# Designing a minibinder against a pterin diphosphokinase

The target is 2-amino-4-hydroxy-6-hydroxymethyldihydropteridine diphosphokinase from a Chloroflexota bacterium.

Target sequence: MINEAYIGLGSNLGNSLANLEAAIELMRKLAVDVQPSPVYRTSPQGFRNQPPFYNAVCRINTRLTPFLLMEELLGIEAAVGRRRIFQNAPRILDLDILLYNRLVMESPPLVLPHPRMAERLFVLRPLADIAPHITHPVNGLTVSEMLRALGGQDDGMVEVAGTRAN

Starting binder: MSEEEFKRRQKEFLSEMLEEVDEMIERVKRQEEFDEELFEQLKELRMIVERYKKKLDGDVDESVEKRVRFMYEMFKWLRDKLN

In silico complex, binder last:
């Protein structure tokens, strides 16, 4: 069975754009098809010494179950991030499952839909680029509607040139 | 703690989890009303833990705690469903 999942990607350390690109390439090994969004850059507010955040969303079609997918995504985080460093150091890549199909799941290790996706412009903006009409299975709103509900928030988010697919 | 001791403790923890998962799988098989979903979820957890335990023979990174925590949370969730 092929399952449609949406993966949130974030990075703000090292070469963040390269980290996102590497993660997307590794996802191709987990999926029949991978469709990335454009990448967006956001300057942090209130934390002036932090580097900018880079975010994207990816639609994948996979045979993996939600738990197997989550475990594989943790493996990709390690492969791109800090697999060669044992001691505590900042993570450079975060991968989250946003949606898996119409599944609503409240398990402690994995909550679907992602509990914060409807509140996050850095999720909804790139998600709307690739899937504006899909609906959130709990609140019933389309991605476009959720994006509009956040309104005119100006967080300094800018699409990174050259990252929009075709 | 040395990297070797850390790996050993994580492998031991995961081995104990596998033993409990195997016991839970046998309990599900013996139940009057077979819970196919729980059975498949336990087999999935078993596969995830076993795969990762083998990966601990190689180099480790900062993700070990996060990945082991994910497995343990899944384990607790499934144990609660059985009890």
């Amino acid at each position: 069975m092929i399952n449609e999942a949406y993966i949130g990607l974030g990075s703000n350390l090292g070469n963040s754009l390269a980290n996102l690109e590497a993660a997307i390439e590794l996802m191709r090994k987990l999926a029949v098809d991978v469709q990335p969004s454009p990448v967006y850059r956001t300057s942090p507010q209130g934390f002036r010494n932090q580097p900018p955040f880079y975010n994207a969303v990816c639609r994948i079609n996979t045979r993996l179950t939600p738990f197997l997918l989550m475990e594989e995504l943790l493996g990709i985080e390690a492969a791109v991030g800090r697999r060669r460093i044992f001691q505590n150091a900042p993570r450079i890549l975060d991968l989250d499952i946003l949606l898996y199909n119409r599944l609503v799941m409240e398990s402690p290790p994995l909550v679907l839909p992602h509990p914060r996706m409807a509140e996050r412009l850095f999720v909804l903006r790139p998600l709307a680029d690739i899937a504006p009409h899909i609906t959130h299975p709990v609140n019933g709103l389309t991605v476009s509607e959720m994006l509009r509900a956040l309104g005119g928030q100006d967080d300094g988010m800018v699409e990174v040139a050259g990252t929009r697919a075709n | 703690m040395s990297e070797e001791e850390f790996k050993r403790r994580q492998k031991e923890f995961l081995s104990e989890m596998l033993e409990e998962v195997d016991e839970m799988i046998e309990r599900v098989k013996r139940q009057e009303e077979f819970d196919e979903e729980l059975f498949e979820q336990l087999k999935e957890l078993r596969m995830i833990v076993e795969r990762y335990k083998k990966k601990l023979d190689g180099d480790v990174d900062e993700s070990v705690e996060k990945r082991v925590r994910f497995m343990y949370e899944m384990f607790k969730w499934l144990r609660d469903k059985l009890n």

Nothing here was measured: every structure and every change in binding is a model's prediction.

## Helices 2 and 3 and the loop between them

Problem: The starting binder is the reference. How does it respond to p.Ile48Phe/p.Lys66Met, in helices 2 and 3?

Solution: Computed binding goes down sharply, and the variant cannot be placed reliably. Ile48 rested against target Phe67, Leu68 and Glu71, while Lys66 touched target Leu74 and formed a salt bridge with target Glu77. The ring may crowd its site, and methionine cannot pair charges; either could be responsible.

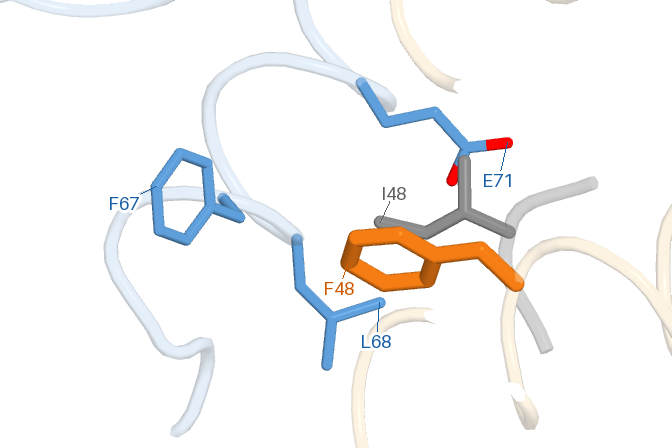
The p.Ile48Phe mutation beside target Phe67, Leu68 and Glu71, with the old side chain gray, the new one orange and target residues blue. Throughout, dashed lines are the polar contacts of just the one model drawn; the discussion ignores those that don't recur across predictions.

Problem: What does p.Ser63Asn do in the loop before helix 3?

Solution: Computed binding goes up, making this variant the reference. Serine only grazed target Ala78, whereas asparagine hydrogen-bonds to target Glu77 and the backbone of target Leu74. Its longer amide probably reaches partners that the hydroxyl could not. Binder Asp61 also settles against target Ala78, though binder Glu44 loses a hydrogen bond to the target backbone.

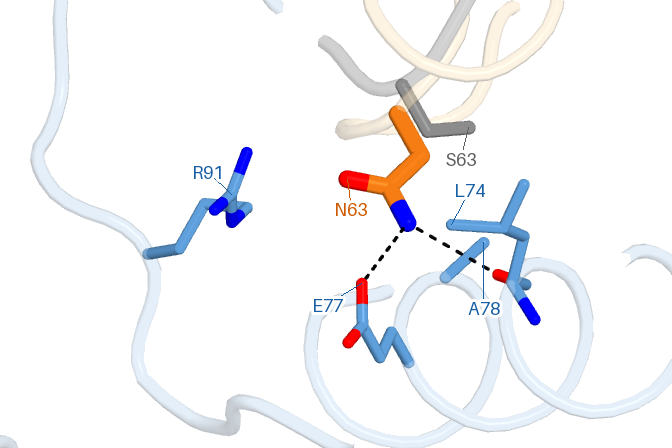
The p.Ser63Asn mutation with target Leu74, Glu77, Ala78 and Arg91.

Problem: Does p.Tyr52Leu, in helix 2, matter?

Solution: Computed binding holds level, so the reference stays. Neither side chain keeps in touch with the target, which likely explains the tolerance, although binder Ile48 slips off target Leu68.

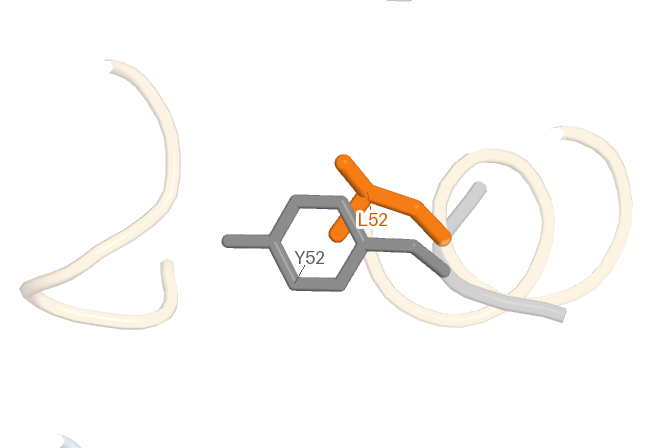
The p.Tyr52Leu mutation, with no target residue near enough to draw.

Problem: How does p.Glu62Lys/p.Phe70Tyr, in the loop and helix 3, fare?

Solution: Computed binding goes down, and the pair is dropped. Position 62 shifts from target Gly81 to Ala78. Tyr70 retains phenylalanine's contacts with target Phe67, Met70, Leu74 and Pro109, adds target Glu71, and hydrogen-bonds to the backbone of target Phe67. These contacts do not explain the loss. Burying a hydroxyl in an oily patch may be costly, but the charge reversal could also be responsible.

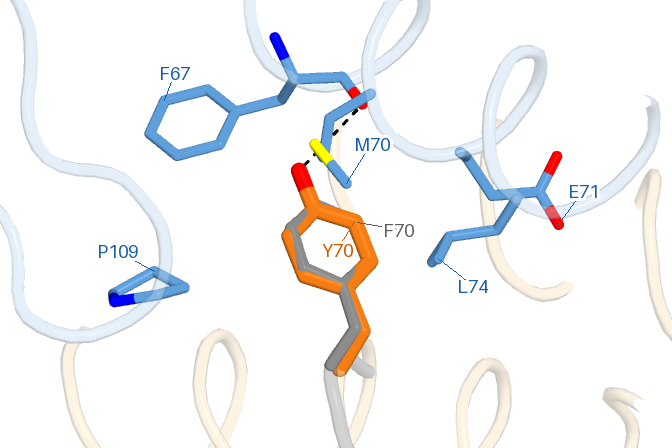
The p.Phe70Tyr mutation among target Phe67, Met70, Glu71, Leu74 and Pro109.

Problem: What follows from p.Arg67Leu/p.Trp77Phe, both in helix 3?

Solution: Computed binding goes down steeply, so neither is kept. Leu67 still touches target Leu74 but lacks arginine's salt bridge to target Glu71, which binder Arg51 takes up. Phe77 stays on target Ser107, Pro108 and Pro109, but the smaller ring misses target Phe67. Binder Asn63 also loses its hydrogen bonds, suggesting a disturbance beyond the mutated sites.

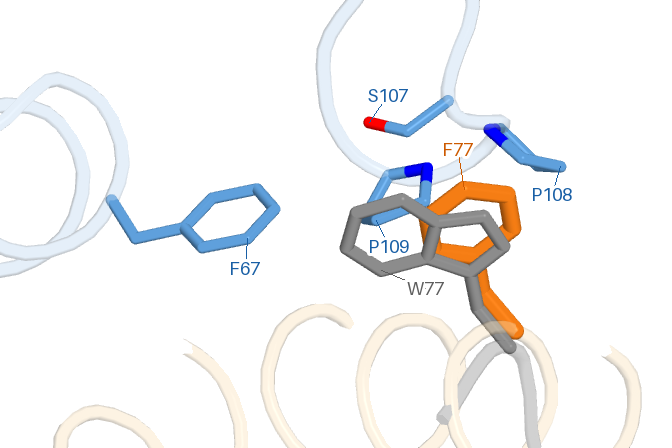
The p.Trp77Phe mutation with target Phe67, Ser107, Pro108 and Pro109.

Problem: What about p.Glu62Gly/p.Glu73Lys, in the loop and helix 3?

Solution: This pair becomes the reference, as computed binding goes up. Gly62 gives up target Gly81 and only brushes target Ala78, Arg83 and Ile85. Lys73 lies against target Pro109, as glutamate did. Meanwhile, binder Glu3 gains a salt bridge to target Arg84. A more flexible loop or a less negative binder might help, but the two effects cannot be separated.

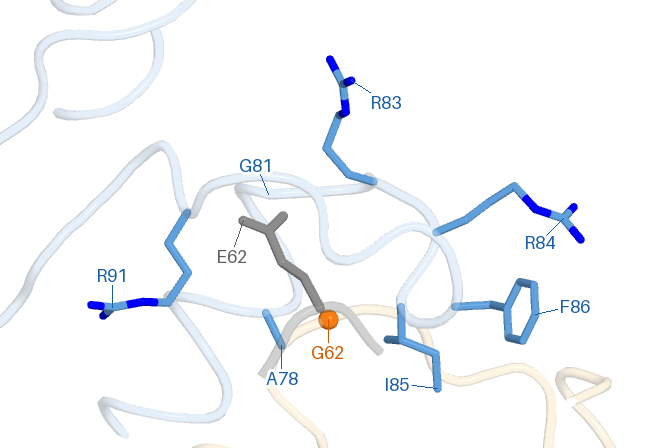
The p.Glu62Gly mutation near target Ala78, Gly81, Arg83, Arg84 and Ile85.

## The amino terminus and the central face

Problem: Is the binder sensitive to p.Ser2Thr, near its amino terminus?

Solution: Computed binding is essentially unchanged, and serine stays. It hardly reached target Phe86, and threonine has no lasting contact, so little seems to be at stake.

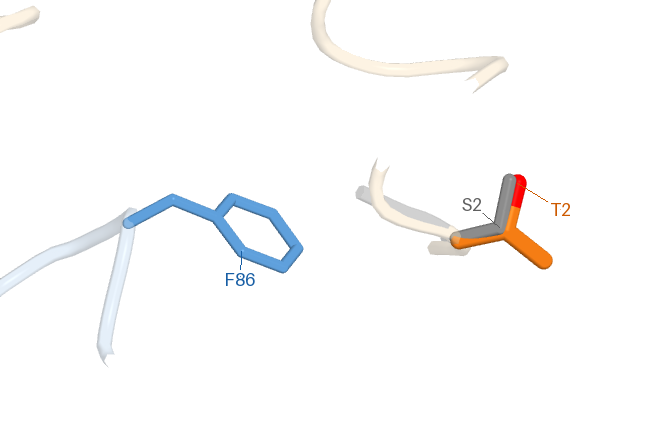
The p.Ser2Thr mutation near target Phe86.

Problem: What happens with p.Glu3Asp/p.Phe70Val, in helices 1 and 3?

Solution: Computed binding goes down a long way, with no dependable pose, and the reference stands. Glu3 paired with target Arg84 and touched target Phe86, which the shorter aspartate may not manage. Valine probably cannot fill the hydrophobic patch that Phe70 covered, and its branched shape suits helices poorly.

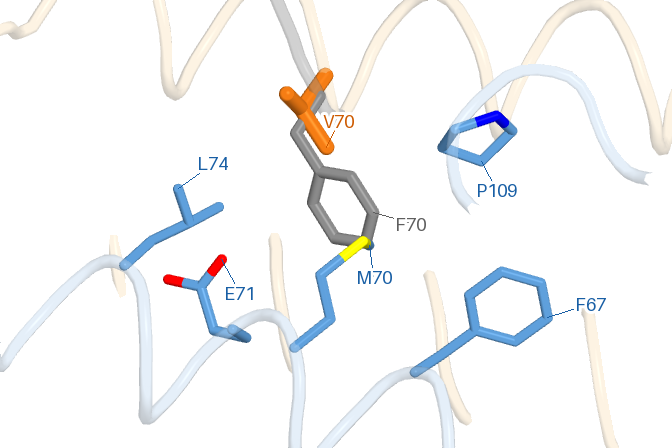
The p.Phe70Val mutation facing target Phe67, Met70, Glu71, Leu74 and Pro109.

Problem: How do the neighboring helix 3 mutations p.Lys66Arg/p.Arg67Glu play out?

Solution: The variant is discarded: computed binding goes down heavily, and its placement is uncertain. Lys66 and Arg67 paired with target Glu77 and Glu71, respectively. Glu67 would put one acid opposite another, a plausible source of repulsion. Arg66 stays positive but brings a bulkier group near target Arg91.

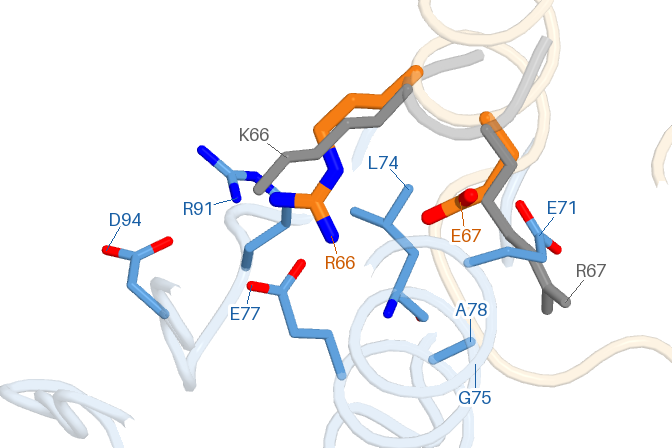
The p.Lys66Arg/p.Arg67Glu variant laid onto the reference pose, with target Glu71, Leu74, Glu77, Arg91 and Asp94.

Problem: What comes of p.Asn63Arg/p.Lys66Trp, where the loop meets helix 3?

Solution: Computed binding goes down greatly, and both are set aside. Arg63 trades asparagine's hydrogen bonds for a salt bridge to target Glu77 and a hydrogen bond to the backbone of target Pro90, but sits near the like charge of target Arg91. Trp66 leans on that arginine, abandoning target Leu74 and Glu77. The new contacts apparently cannot replace the old arrangement.

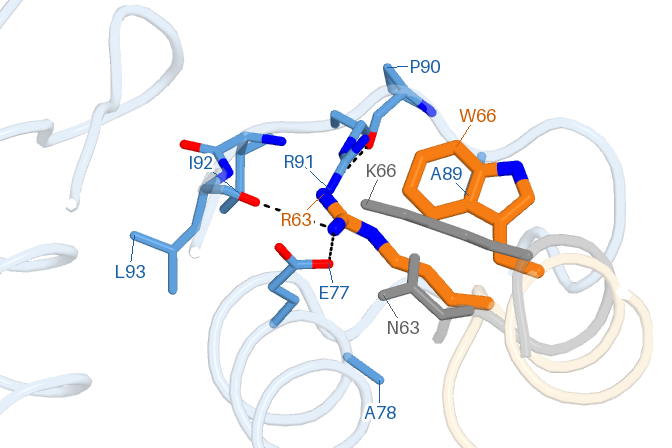
The p.Asn63Arg/p.Lys66Trp mutations with target Glu77, Ala78, Pro90 and Arg91.

Problem: Does p.Asp61Tyr/p.Glu65Ala, in the loop and early helix 3, shift anything?

Solution: Computed binding stays about where it was, leaving the reference in place. Asp61 made only glancing contacts, whereas Tyr61 lies against target Arg82 and Arg83, and binder Gly62 gains a backbone hydrogen bond to target Arg83. Position 65 barely reaches the target either way. Binder Asn63 loses its hydrogen bonds and packing, so gains and losses may cancel.

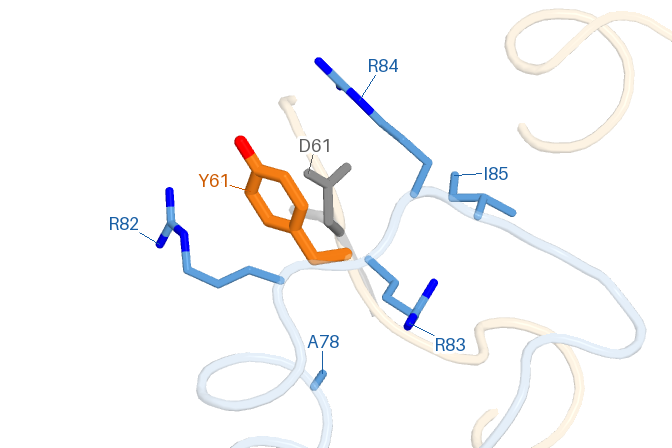
The p.Asp61Tyr mutation with target Ala78, Arg82, Arg83 and Ile85.

Problem: What is the effect of p.Met1Asp/p.Phe70Met, at the amino terminus and in helix 3?

Solution: Computed binding goes down sharply, no trustworthy pose emerges, and the pair is dropped. Met1 only skimmed target Phe86, so the loss of Phe70 is the likelier cause, though it is not isolated. Methionine is hydrophobic but lacks the ring's broad, rigid face.

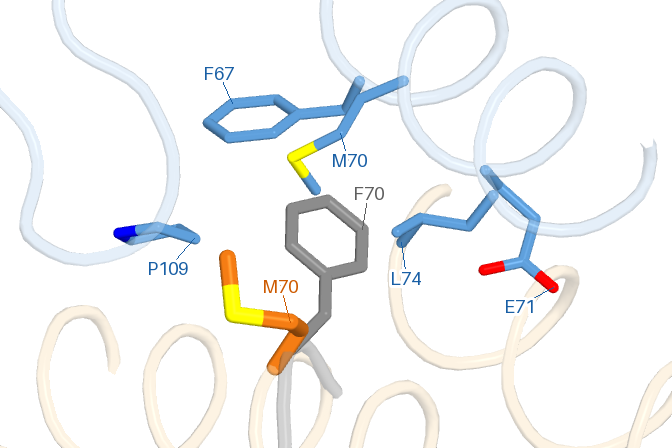
The p.Phe70Met mutation among target Phe67, Met70, Glu71, Leu74 and Pro109.

## Around target Leu68 and Glu71

Problem: How does p.Ile48Met/p.Asp59Gly, in helix 2 and the following loop, compare?

Solution: Computed binding goes up, and both mutations join the reference. Met48 keeps isoleucine's contacts with target Leu68 and Glu71 but here misses target Phe67. Position 59 has no steady partner before or after. The contacts leave the gain unexplained; a pliable side chain or a freer loop may contribute.

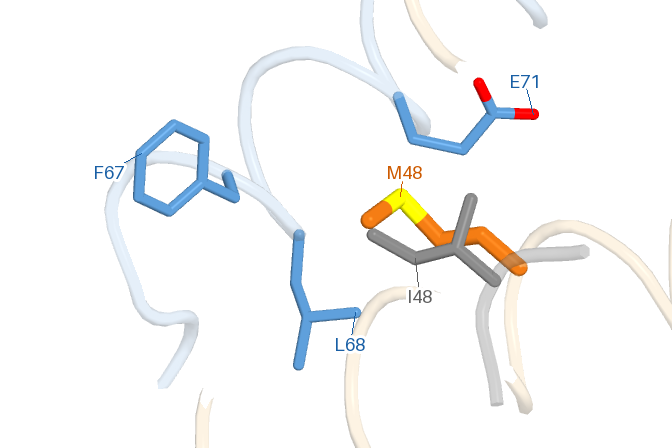
The p.Ile48Met mutation beside target Phe67, Leu68 and Glu71.

Problem: What does p.Glu44Arg/p.Lys66Gly do in helices 2 and 3?

Solution: Computed binding goes down steeply, without a reliable pose, so the reference remains. Glu44 hydrogen-bonded to target Thr65 and touched target Leu68, a fit that arginine may not reproduce. Lys66 now bridges target Glu77 and Asp94 in the reference; glycine can pair with neither and may loosen the helix.

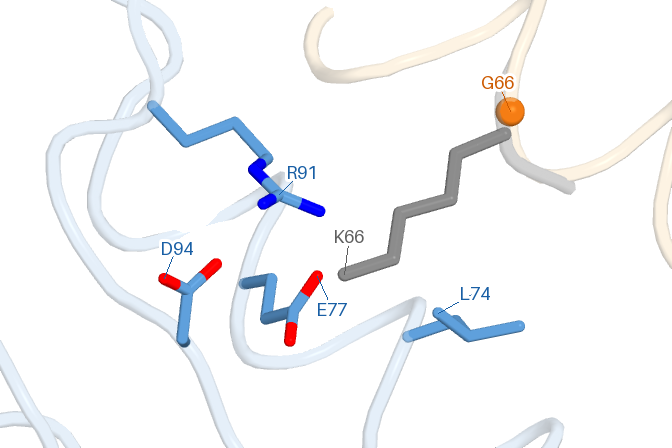
The p.Lys66Gly mutation laid onto the reference pose, with target Leu74, Glu77, Arg91 and Asp94.

Problem: What results from p.Gln10Leu/p.Met71Lys, in helices 1 and 3?

Solution: Computed binding goes up, and the variant becomes the reference. Binder Met71 only grazed target Glu71, whereas Lys71 forms a salt bridge with it, and binder Arg67 gives up its own. Lysine may be the better-placed partner. Position 10 has no steady target contact in either form, but leucine could help by stabilizing the binder's fold.

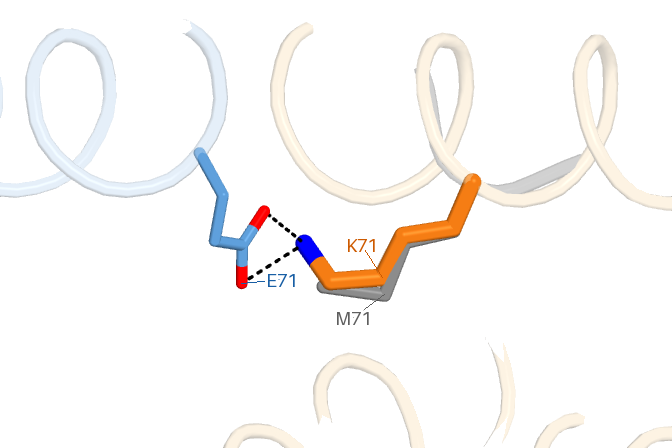
The p.Met71Lys mutation opposite target Glu71.

## What the target wants

That last variant is the best overall, with a confidently modelled interface and computed binding far above the start. It carries p.Gln10Leu/p.Ile48Met/p.Asp59Gly/p.Glu62Gly/p.Ser63Asn/p.Met71Lys/p.Glu73Lys.

Final binder: MSEEEFKRRLKEFLSEMLEEVDEMIERVKRQEEFDEELFEQLKELRMMVERYKKKLDGGVDGNVEKRVRFKYKMFKWLRDKLN

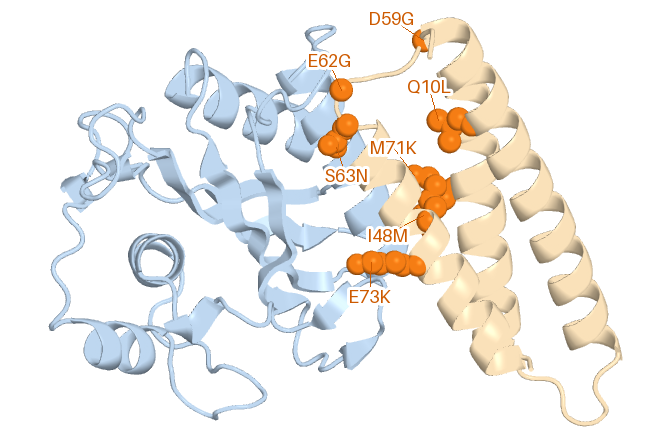
The whole final complex, with the target pale blue, the binder pale orange and side chains that differ from the start as orange spheres.

The predictions favor a hydrophobic center. Binder Phe70, Met74 and Trp77 cover target Phe67 and Pro109, with Phe70 extending to target Met70 and Leu74. Binder Met47 and Met48 cover target Leu68, and Met48 also reaches target Phe67 in the final model.

Around that center, they favor positive side chains facing the target's acids: binder Arg51 to target Glu72, Lys71 to target Glu71, and Lys66 to target Glu77 and Asp94. Binder Glu44 hydrogen-bonds to target Thr65, and the amide of Asn63, the only gain traced to a single mutation, engages target Glu77 and the Leu74 backbone. Glycines at binder positions 59 and 62 each arrived in a successful pair.

The predictions argue against replacing binder Phe70 or Lys66, shrinking Trp77, removing the positive charge at 67, or putting bulky residues near target Arg91. Each of these warnings rests on paired mutations, so the blame on any one position remains an inference.